The starting design is a 112-residue nanobody, modelled against a STAS domain-containing protein from Amycolatopsis.

Target sequence: MVPQPRSADHPLTGWPTAGGHMSLRVHSPAAGTLLVEVTGEIDLGTARRLDRVLQDRVHPELAELVIDLDRVTFFSVAGLNSLLRAQLLADSAGAHLTVDAGRSQAVRRLFTLLPTDFDSVANVRPVP

Starting nanobody: EVQLVESGGGLVQAGGSLRLSCVASGITLEDNFNAWYRQPPGNERDWVATILDEYTRYADSVKGRFTVSRDNAKNTLYLQMNSLEPEDTATYYCWDLEANIWGQGTLVTVSS

Computed backbone of the complex, before any changes:
């Protein structure tokens, strides 16, 4: 949910960088492969933009979807929900999803907080 | 305080049906990943079903027999269990990604 901006007093609210900076690079390194490179912060606001980009680009002829989170500096539950939605999109298209945390400690840290049996429900845990 | 409270378990004959409920408080289930798990006596907890938005997924052992659903107005997750088999005997738990906690569970016993 995107909060309404307060007129002039952002730091005193303790409000995290909601709607923080996120950039996406989307390209097809091989036929049937879509690579989405995410840089910056994945919070509630930016996660919605990631969701929309994936919805627009995932199609039935896709074989592989790769989400590269190497440069992600903030990763919240909203980001994890986006990865779960990406898994559902990939499944419906018959594509295999790979999530690569790379060097992102923000992404890896969030996954350490999940129960060990979480992996039985979803294949979104980043590759080693 | 965040709570997930499962209910609706009981004793049922094979071939019967039960509907489990999971009422959430302190969080909103809508727009979040929810799941049902079960733990058979003396065994590890197994995944049963998930729901995210309008999409549902099921473990192979329950496909066609179980249906997960959510009532956003009541902030309640449901598991409709039909054509129950003795192998479905377990304590059933709900889980919500945001809460990342488990309730105390509800026991389902299926007799032959």
């Amino acid at each position: 949910m995107v909060p309404q901006p307060r007129s002039a007093d952002h730091p005193l609210t303790g409000w995290p960088t909601a709607g923080g900076h996120m950039s996406l690079r989307v390209h097809s390194p091989a036929a049937g492969t879509l690579l989405v490179e995410v840089t910056g912060e994945i919070d509630l606001g930016t996660a919605r933009r990631l969701d929309r980009v994936l919805q627009d680009r995932v199609h039935p002829e896709l074989a592989e979807l790769v989400i590269d989170l190497d440069r992600v500096t903030f990763f919240s539950v909203a980001g994890l929900n986006s990865l779960l939605r990406a898994q559902l999109l990939a499944d419906s298209a018959g594509a295999h999803l790979t999530v690569d945390a790379g060097r992102s400690q923000a992404v890896r840290r969030l996954f350490t907080l999940l129960p060990t049996d979480f992996d039985s429900v979803a294949n979104v845990r980043p590759v080693p | 305080e965040v709570q997930l409270v499962e209910s609706g378990g009981g004793l049922v004959q094979a071939g019967g049906s039960l509907r489990l409920s999971c009422v959430a408080s302190g969080i909103t289930l809508e727009d979040n990943f929810n799941a049902w798990y079960r733990q058979p006596p003396g065994n590890e907890r197994d995944w049963v079903a998930t729901i995210l938005d309008e999409y549902t997924r099921y473990a192979d052992s329950v496909k066609g027999r179980f249906t997960v659903s959510r009532d956003n107005a009541k902030n309640t997750l449901y598991l409709q269990m039909n054509s129950l088999e003795p192998e479905d005997t377990a304590t059933y738990y709900c889980w919500d990604l945001e809460a990342n906690i488990w309730g105390q569970g509800t026991l389902v016993t299926v007799s032959s």

Residues are numbered sequentially along each chain, without an antibody numbering scheme. All structures and effects described here come from computed predictions of the interface, not from measurement.

The nanobody lies across a helical face of the target and an adjoining loop. In CDR1, D31, N32 and F33 hydrogen-bond to target N81 and R85. In CDR2, L52, Y55 and R57 gather around target L88, while D53 forms a salt bridge with R85. CDR3 sets L97 against target V77 and L80, and W95 against P115 and F118. Framework residues meet the target around P115, D117 and V121.

## Round 1: L52V

According to the prediction, the L52V variant binds worse than the starting design. Binder L52 rests against target L84, R85 and L88, whereas the valine variant cannot be placed reliably. Valine is still hydrophobic, but it is shorter and branches near the backbone, so it probably cannot span the same surface. Leucine stays.

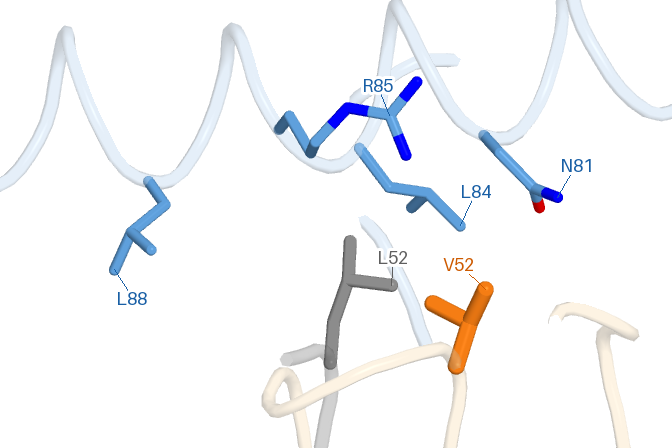
L52V beside target L84, R85 and L88, with the old side chain gray, the new one orange and target residues blue. Throughout, dashed lines are the polar contacts of just the one model drawn; the text follows the consensus of the predictions, so the two can differ.

## Round 2: R57I

R57I pushes predicted binding downward. Binder R57 lies along target L88, and with isoleucine the model finds no dependable binding geometry. A hydrophobic residue might seem a natural partner for leucine, but arginine offers a long, flexible stalk with a charged tip, which may suit this spot near the target's acidic D91. Arginine is kept.

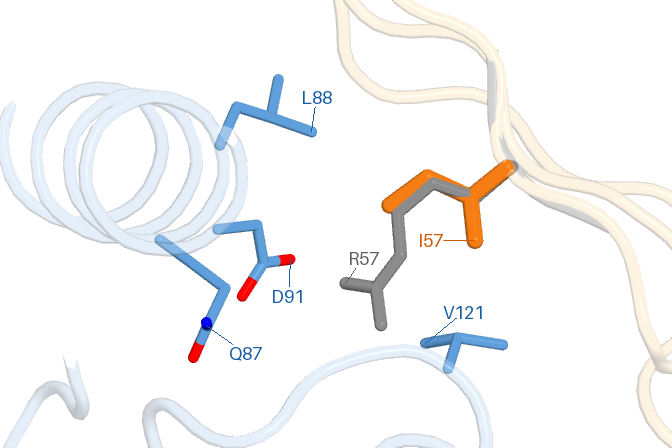
R57I, laid onto the earlier design's pose, near target Q87, L88 and D91.

## Round 3: L97D

Computed affinity following L97D turns out lower. Binder L97 covers target V77 and L80, both nonpolar, and the aspartate variant has no well-defined placement. Burying a carboxylate there would likely cost it its water without supplying a countercharge. L97 remains.

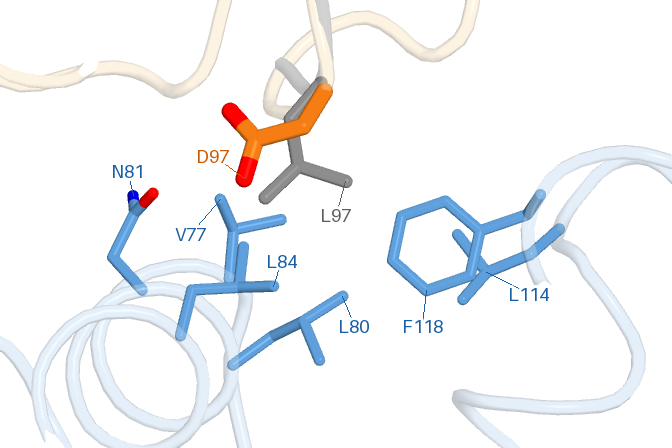
L97D, laid onto the earlier design's pose, with target V77, L80 and N81.

## Round 4: F33D

Relative to the starting design, F33D is expected to bind worse. Binder F33 hydrogen-bonds to target N81 through its backbone and lays its ring against L84 and V121. With aspartate, the docking becomes uncertain. The backbone bond is still chemically possible, so the likelier problem is trading a broad nonpolar ring for a small charged group. The starting design stands.

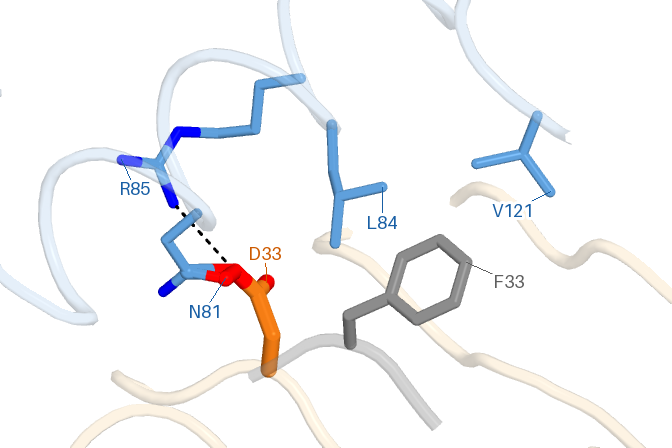
F33D among target N81, L84, R85 and V121.

## Round 5: T50M

The model has the T50M variant binding far better than the starting design. Threonine and methionine at this CDR2 position both touch target V121, and binder F33 now also reaches target F118. The longer, pliable methionine may fill space more completely and help seat the nearby ring, although so modest a change in contacts does not fully explain the gain. This variant becomes the best design so far.

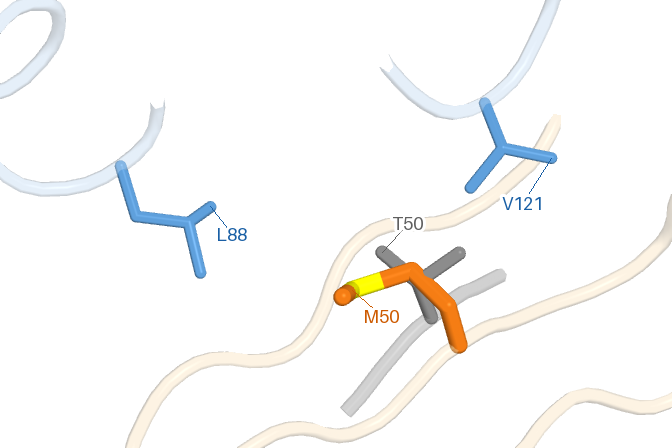
T50M near target L88 and V121.

## Round 6: N32S

N32S drives predicted binding sharply down. Binder N32 hydrogen-bonds to target N81, while serine holds no lasting contact. The loss spreads: the backbone bonds from binder D31 to target R85 and from F33 to N81 disappear, as does the contact between binder L52 and target L88. Serine is probably too short to brace CDR1 against the target, and is not adopted.

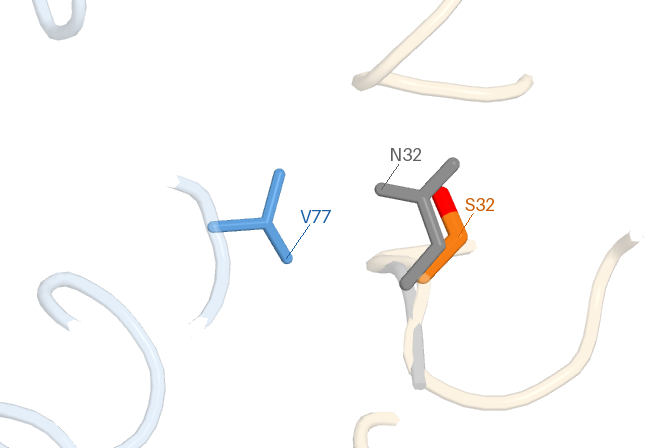
N32S near target V77, with the old binder laid onto the new pose.

## Round 7: M50T and R57L

With M50T and R57L together, computed affinity turns out much lower. In the best design so far, binder M50 touches target V121, and R57 both leans on L88 and forms a salt bridge with D91. The variant has no trustworthy placement. Reverting position 50 undoes a large gain, and leucine cannot form the salt bridge, but their shares of the loss cannot be separated. M50 and R57 stay.

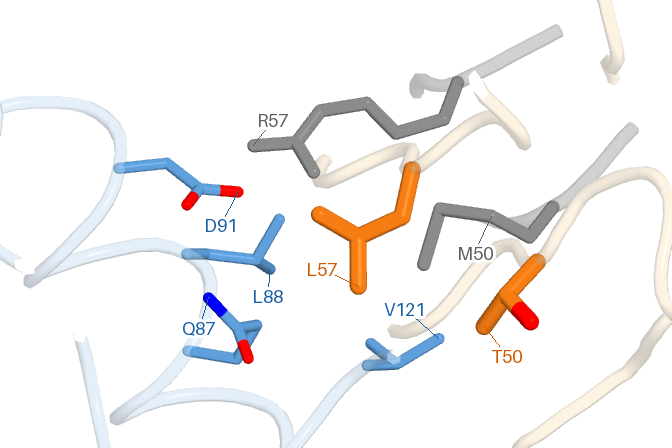
M50T and R57L with target L88, D91 and V121.

## Round 8: F33L and L52Q

Against the best design so far, the F33L and L52Q variant is expected to bind far worse. Binder F33 covers target L84, F118 and V121, and L52 adjoins it over L84, R85 and L88. The model cannot settle how the variant sits. Shrinking one side chain and making the other polar plausibly weakens a shared hydrophobic patch, though either could dominate. Neither is kept.

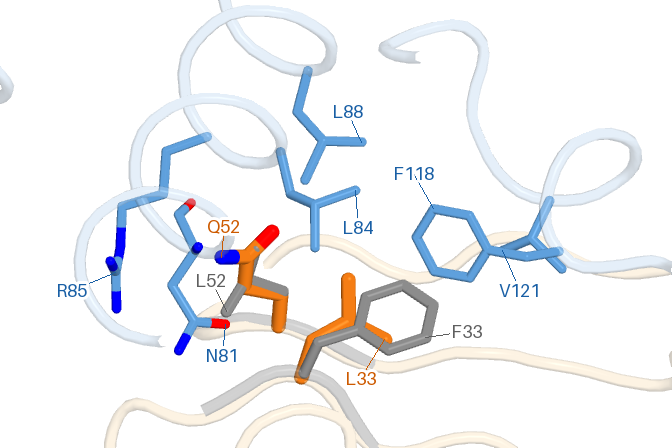
F33L and L52Q, laid onto the earlier design's pose, around target L84, R85, L88, F118 and V121.

## Round 9: N32W and R57K

By the prediction, the variant with N32W and R57K binds better than the best design so far. Binder W32 gives up asparagine's hydrogen bond to target N81 and instead spreads over V77, A78 and N81. K57 exchanges arginine's contacts with L88 and D91 for a hydrogen bond to the backbone of target V121. Target N81 also gains a backbone bond from binder D31 and a contact with L97.

The broad indole is a plausible source of the gain, but neither substitution is tested alone. Both are carried forward.

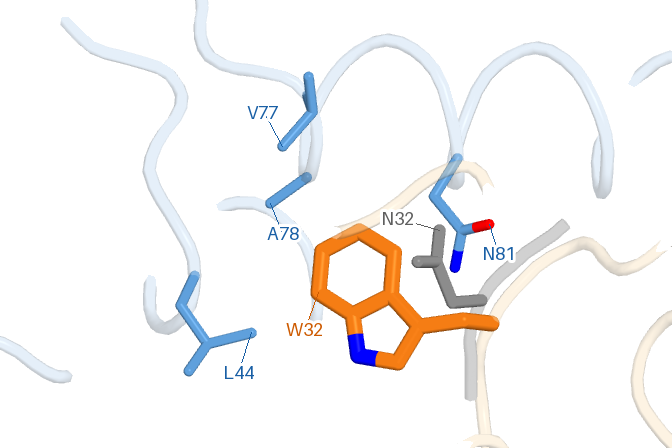
N32W with target L44, V77, A78 and N81.

## Round 10: L52H and W95L

Together, L52H and W95L push modelled binding far downward. Binder L52 lies over target L84, R85 and L88, and W95 meets F118. No reliable complex emerges for the variant. Histidine brings polarity to a largely nonpolar patch, while leucine removes a large aromatic partner for F118, so either could be responsible. L52 and W95 remain.

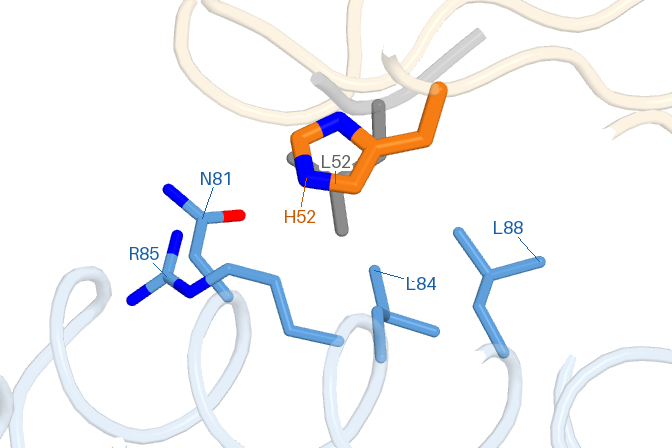
L52H beside target L84, R85 and L88.

## Round 11: F33Y

Predicted affinity following F33Y turns out higher. Binder Y33 keeps phenylalanine's backbone bond to target N81 and its contacts with L84 and V121. Nearby, binder K57 moves from the V121 backbone to L88, and M50 loses touch with V121. Tyrosine preserves the ring's shape, but its hydroxyl shows no new hydrogen bond, so the contacts leave the gain unexplained. Y33 joins the best design so far.

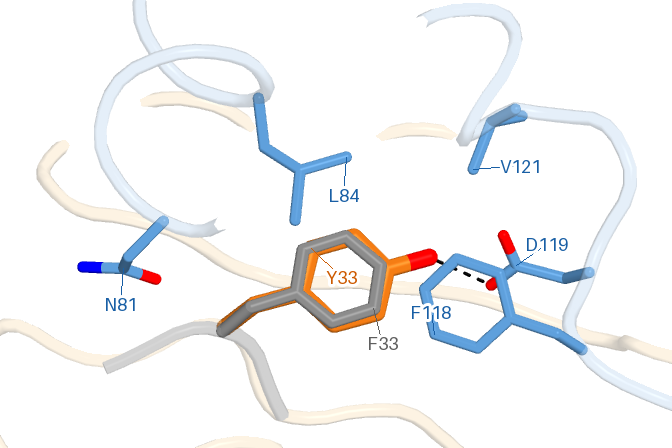
F33Y among target N81, L84, F118, D119 and V121.

## Round 12: W32N and Y33H

Compared with the best design so far, W32N with Y33H is expected to bind far worse. Binder W32 covers target V77, A78 and N81, and Y33 covers L84 and V121. The variant's position on the target is uncertain. Both replacements are smaller and more polar, so CDR1 probably loses much of its nonpolar footing, though the cost of each is unknown. Both are dropped.

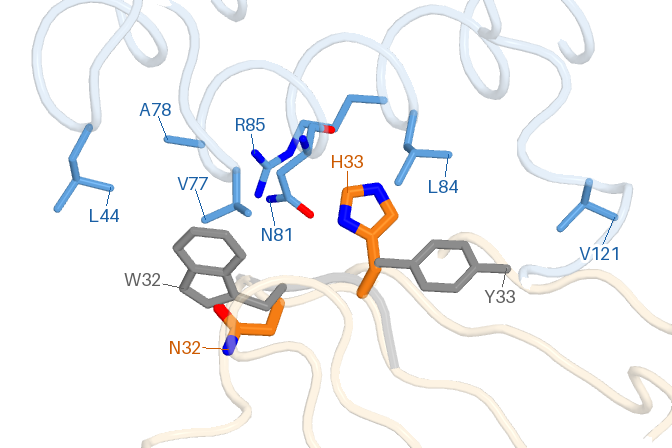
W32N and Y33H, laid onto the earlier design's pose, near target V77, A78, N81, L84 and V121.

## Round 13: Y33W

In the model, the Y33W variant binds far worse than the best design so far. Binder W33 retains tyrosine's contacts with target N81, L84 and V121 and adds F118. However, binder W95 loses F118, and K57 loses L88. The larger ring may crowd its neighbours, gaining a contact at their expense. Tyrosine is retained.

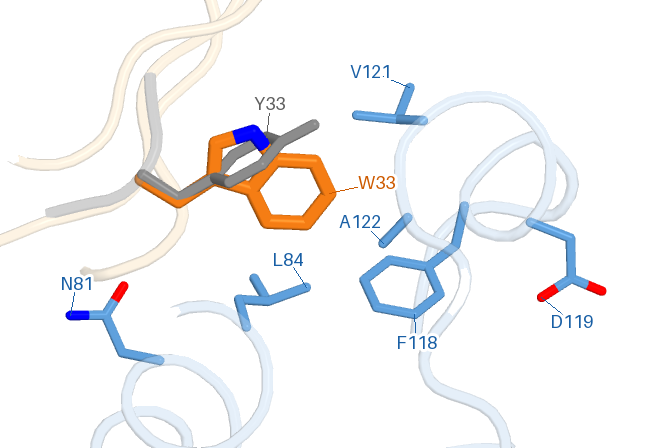
Y33W among target N81, L84, F118 and V121.

## Round 14: A99G and N100F

A99G and N100F together move predicted binding upward. Binder position 99 has no persistent target contact as either alanine or glycine. N100 only grazes target L113, whereas F100 nestles against V77, L113 and L114. Binder W32 also extends its reach to target L44.

Phenylalanine suits this cluster of aliphatic side chains, and glycine may help CDR3 bend to present it, but the credit cannot be divided. Both enter the best design so far.

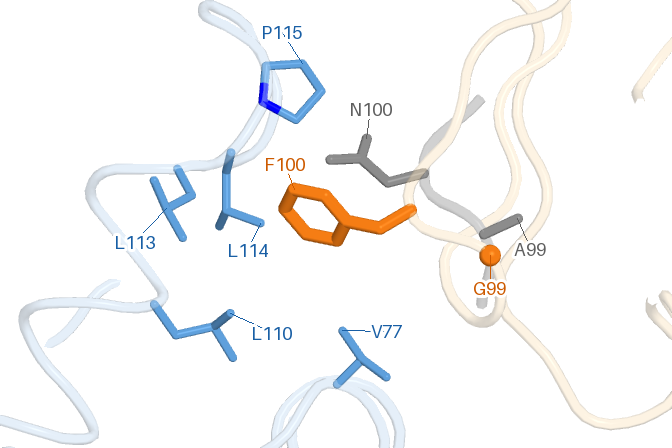
A99G and N100F, with target V77, L110, L113, L114 and P115.

## Round 15: D53E and Y55H

Computed affinity following D53E and Y55H is about unchanged. Binder E53 preserves aspartate's salt bridge to target R85 and also lies along that side chain. H55 still touches target L88 but lacks tyrosine's hydrogen bond to S92, and binder K57 slips off L88. Small gains and losses may cancel, or these contacts may matter little. D53 and Y55 are kept.

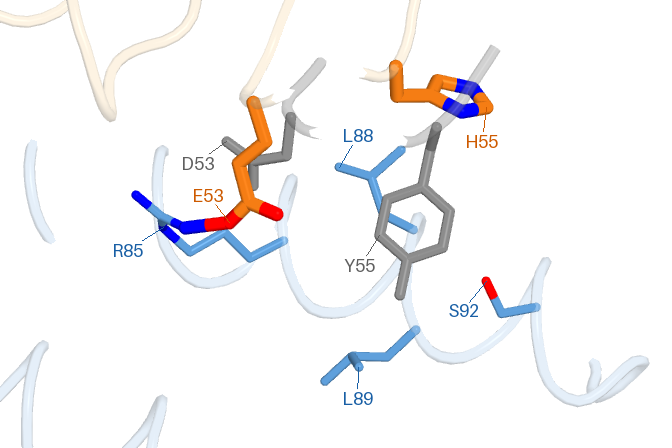
D53E and Y55H beside target R85, L88, L89 and S92.

## Round 16: W32V and D53W

Relative to the best design so far, W32V with D53W is expected to bind far worse. Binder W32 spans target L44, V77, A78 and N81, while D53 pairs with R85. The variant yields no convincing docked arrangement. Valine probably cannot cover the indole's footprint, and tryptophan at 53 replaces a complementary charge with bulk. Either could explain the drop, and neither is adopted.

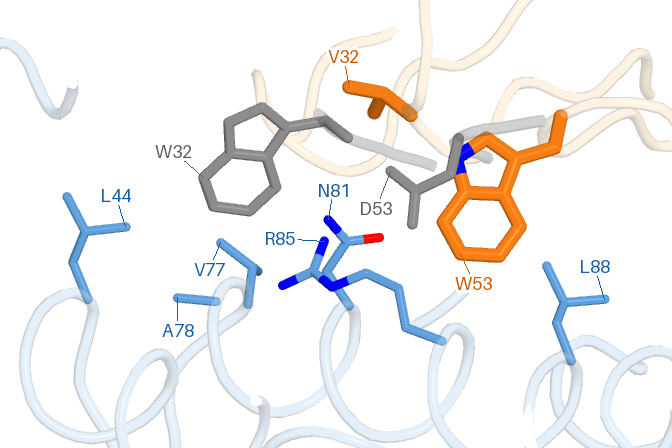
W32V and D53W with target L44, V77, A78, N81 and R85.

## What the target asks of a binder

The best design overall comes from round 14 and carries N32W, F33Y, T50M, R57K, A99G and N100F. It is predicted to bind far better than the starting design, with a confidently modelled interface.

Final nanobody: EVQLVESGGGLVQAGGSLRLSCVASGITLEDWYNAWYRQPPGNERDWVAMILDEYTKYADSVKGRFTVSRDNAKNTLYLQMNSLEPEDTATYYCWDLEGFIWGQGTLVTVSS

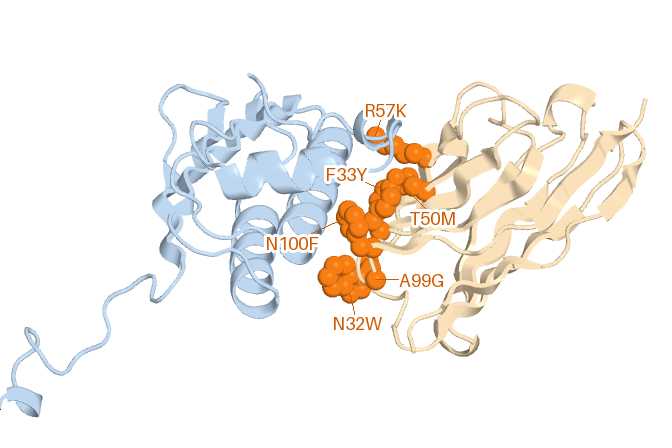
The whole final complex, with the target pale blue, the binder pale orange and side chains that differ from the start as orange spheres.

The predictions favor broad hydrophobic coverage of the target's helical face. At its centre, binder position 33 does best with a single six-membered aromatic ring over target L84 and F118, preferably tyrosine, with leucine at 52 beside it. Methionine is favored at 50, although it has no direct target contact in the final model. Binder W32, L97 and F100 surround target V77, with W32 and F100 each introduced as part of a pair, while W95 covers target P115 and F118.

Polar contacts accompany this packing. The backbone of binder D31 and Y33 bonds to target N81, and an acidic residue at 53 pairs with R85. A long basic residue at 57 can lie along target L88 and reach D91, as lysine does in the final model. Binder D46 sits close to target D117, a possible repulsion that remains untested.

The predictions disfavor aspartate on the nonpolar patches under binder positions 33 and 97, shortening to serine at 32 or valine at 52, and isoleucine in place of the basic residue at 57. Added bulk appears useful where there is open surface to cover, as around positions 32 and 100, but is best avoided at 33, where tryptophan seems to displace its neighbours.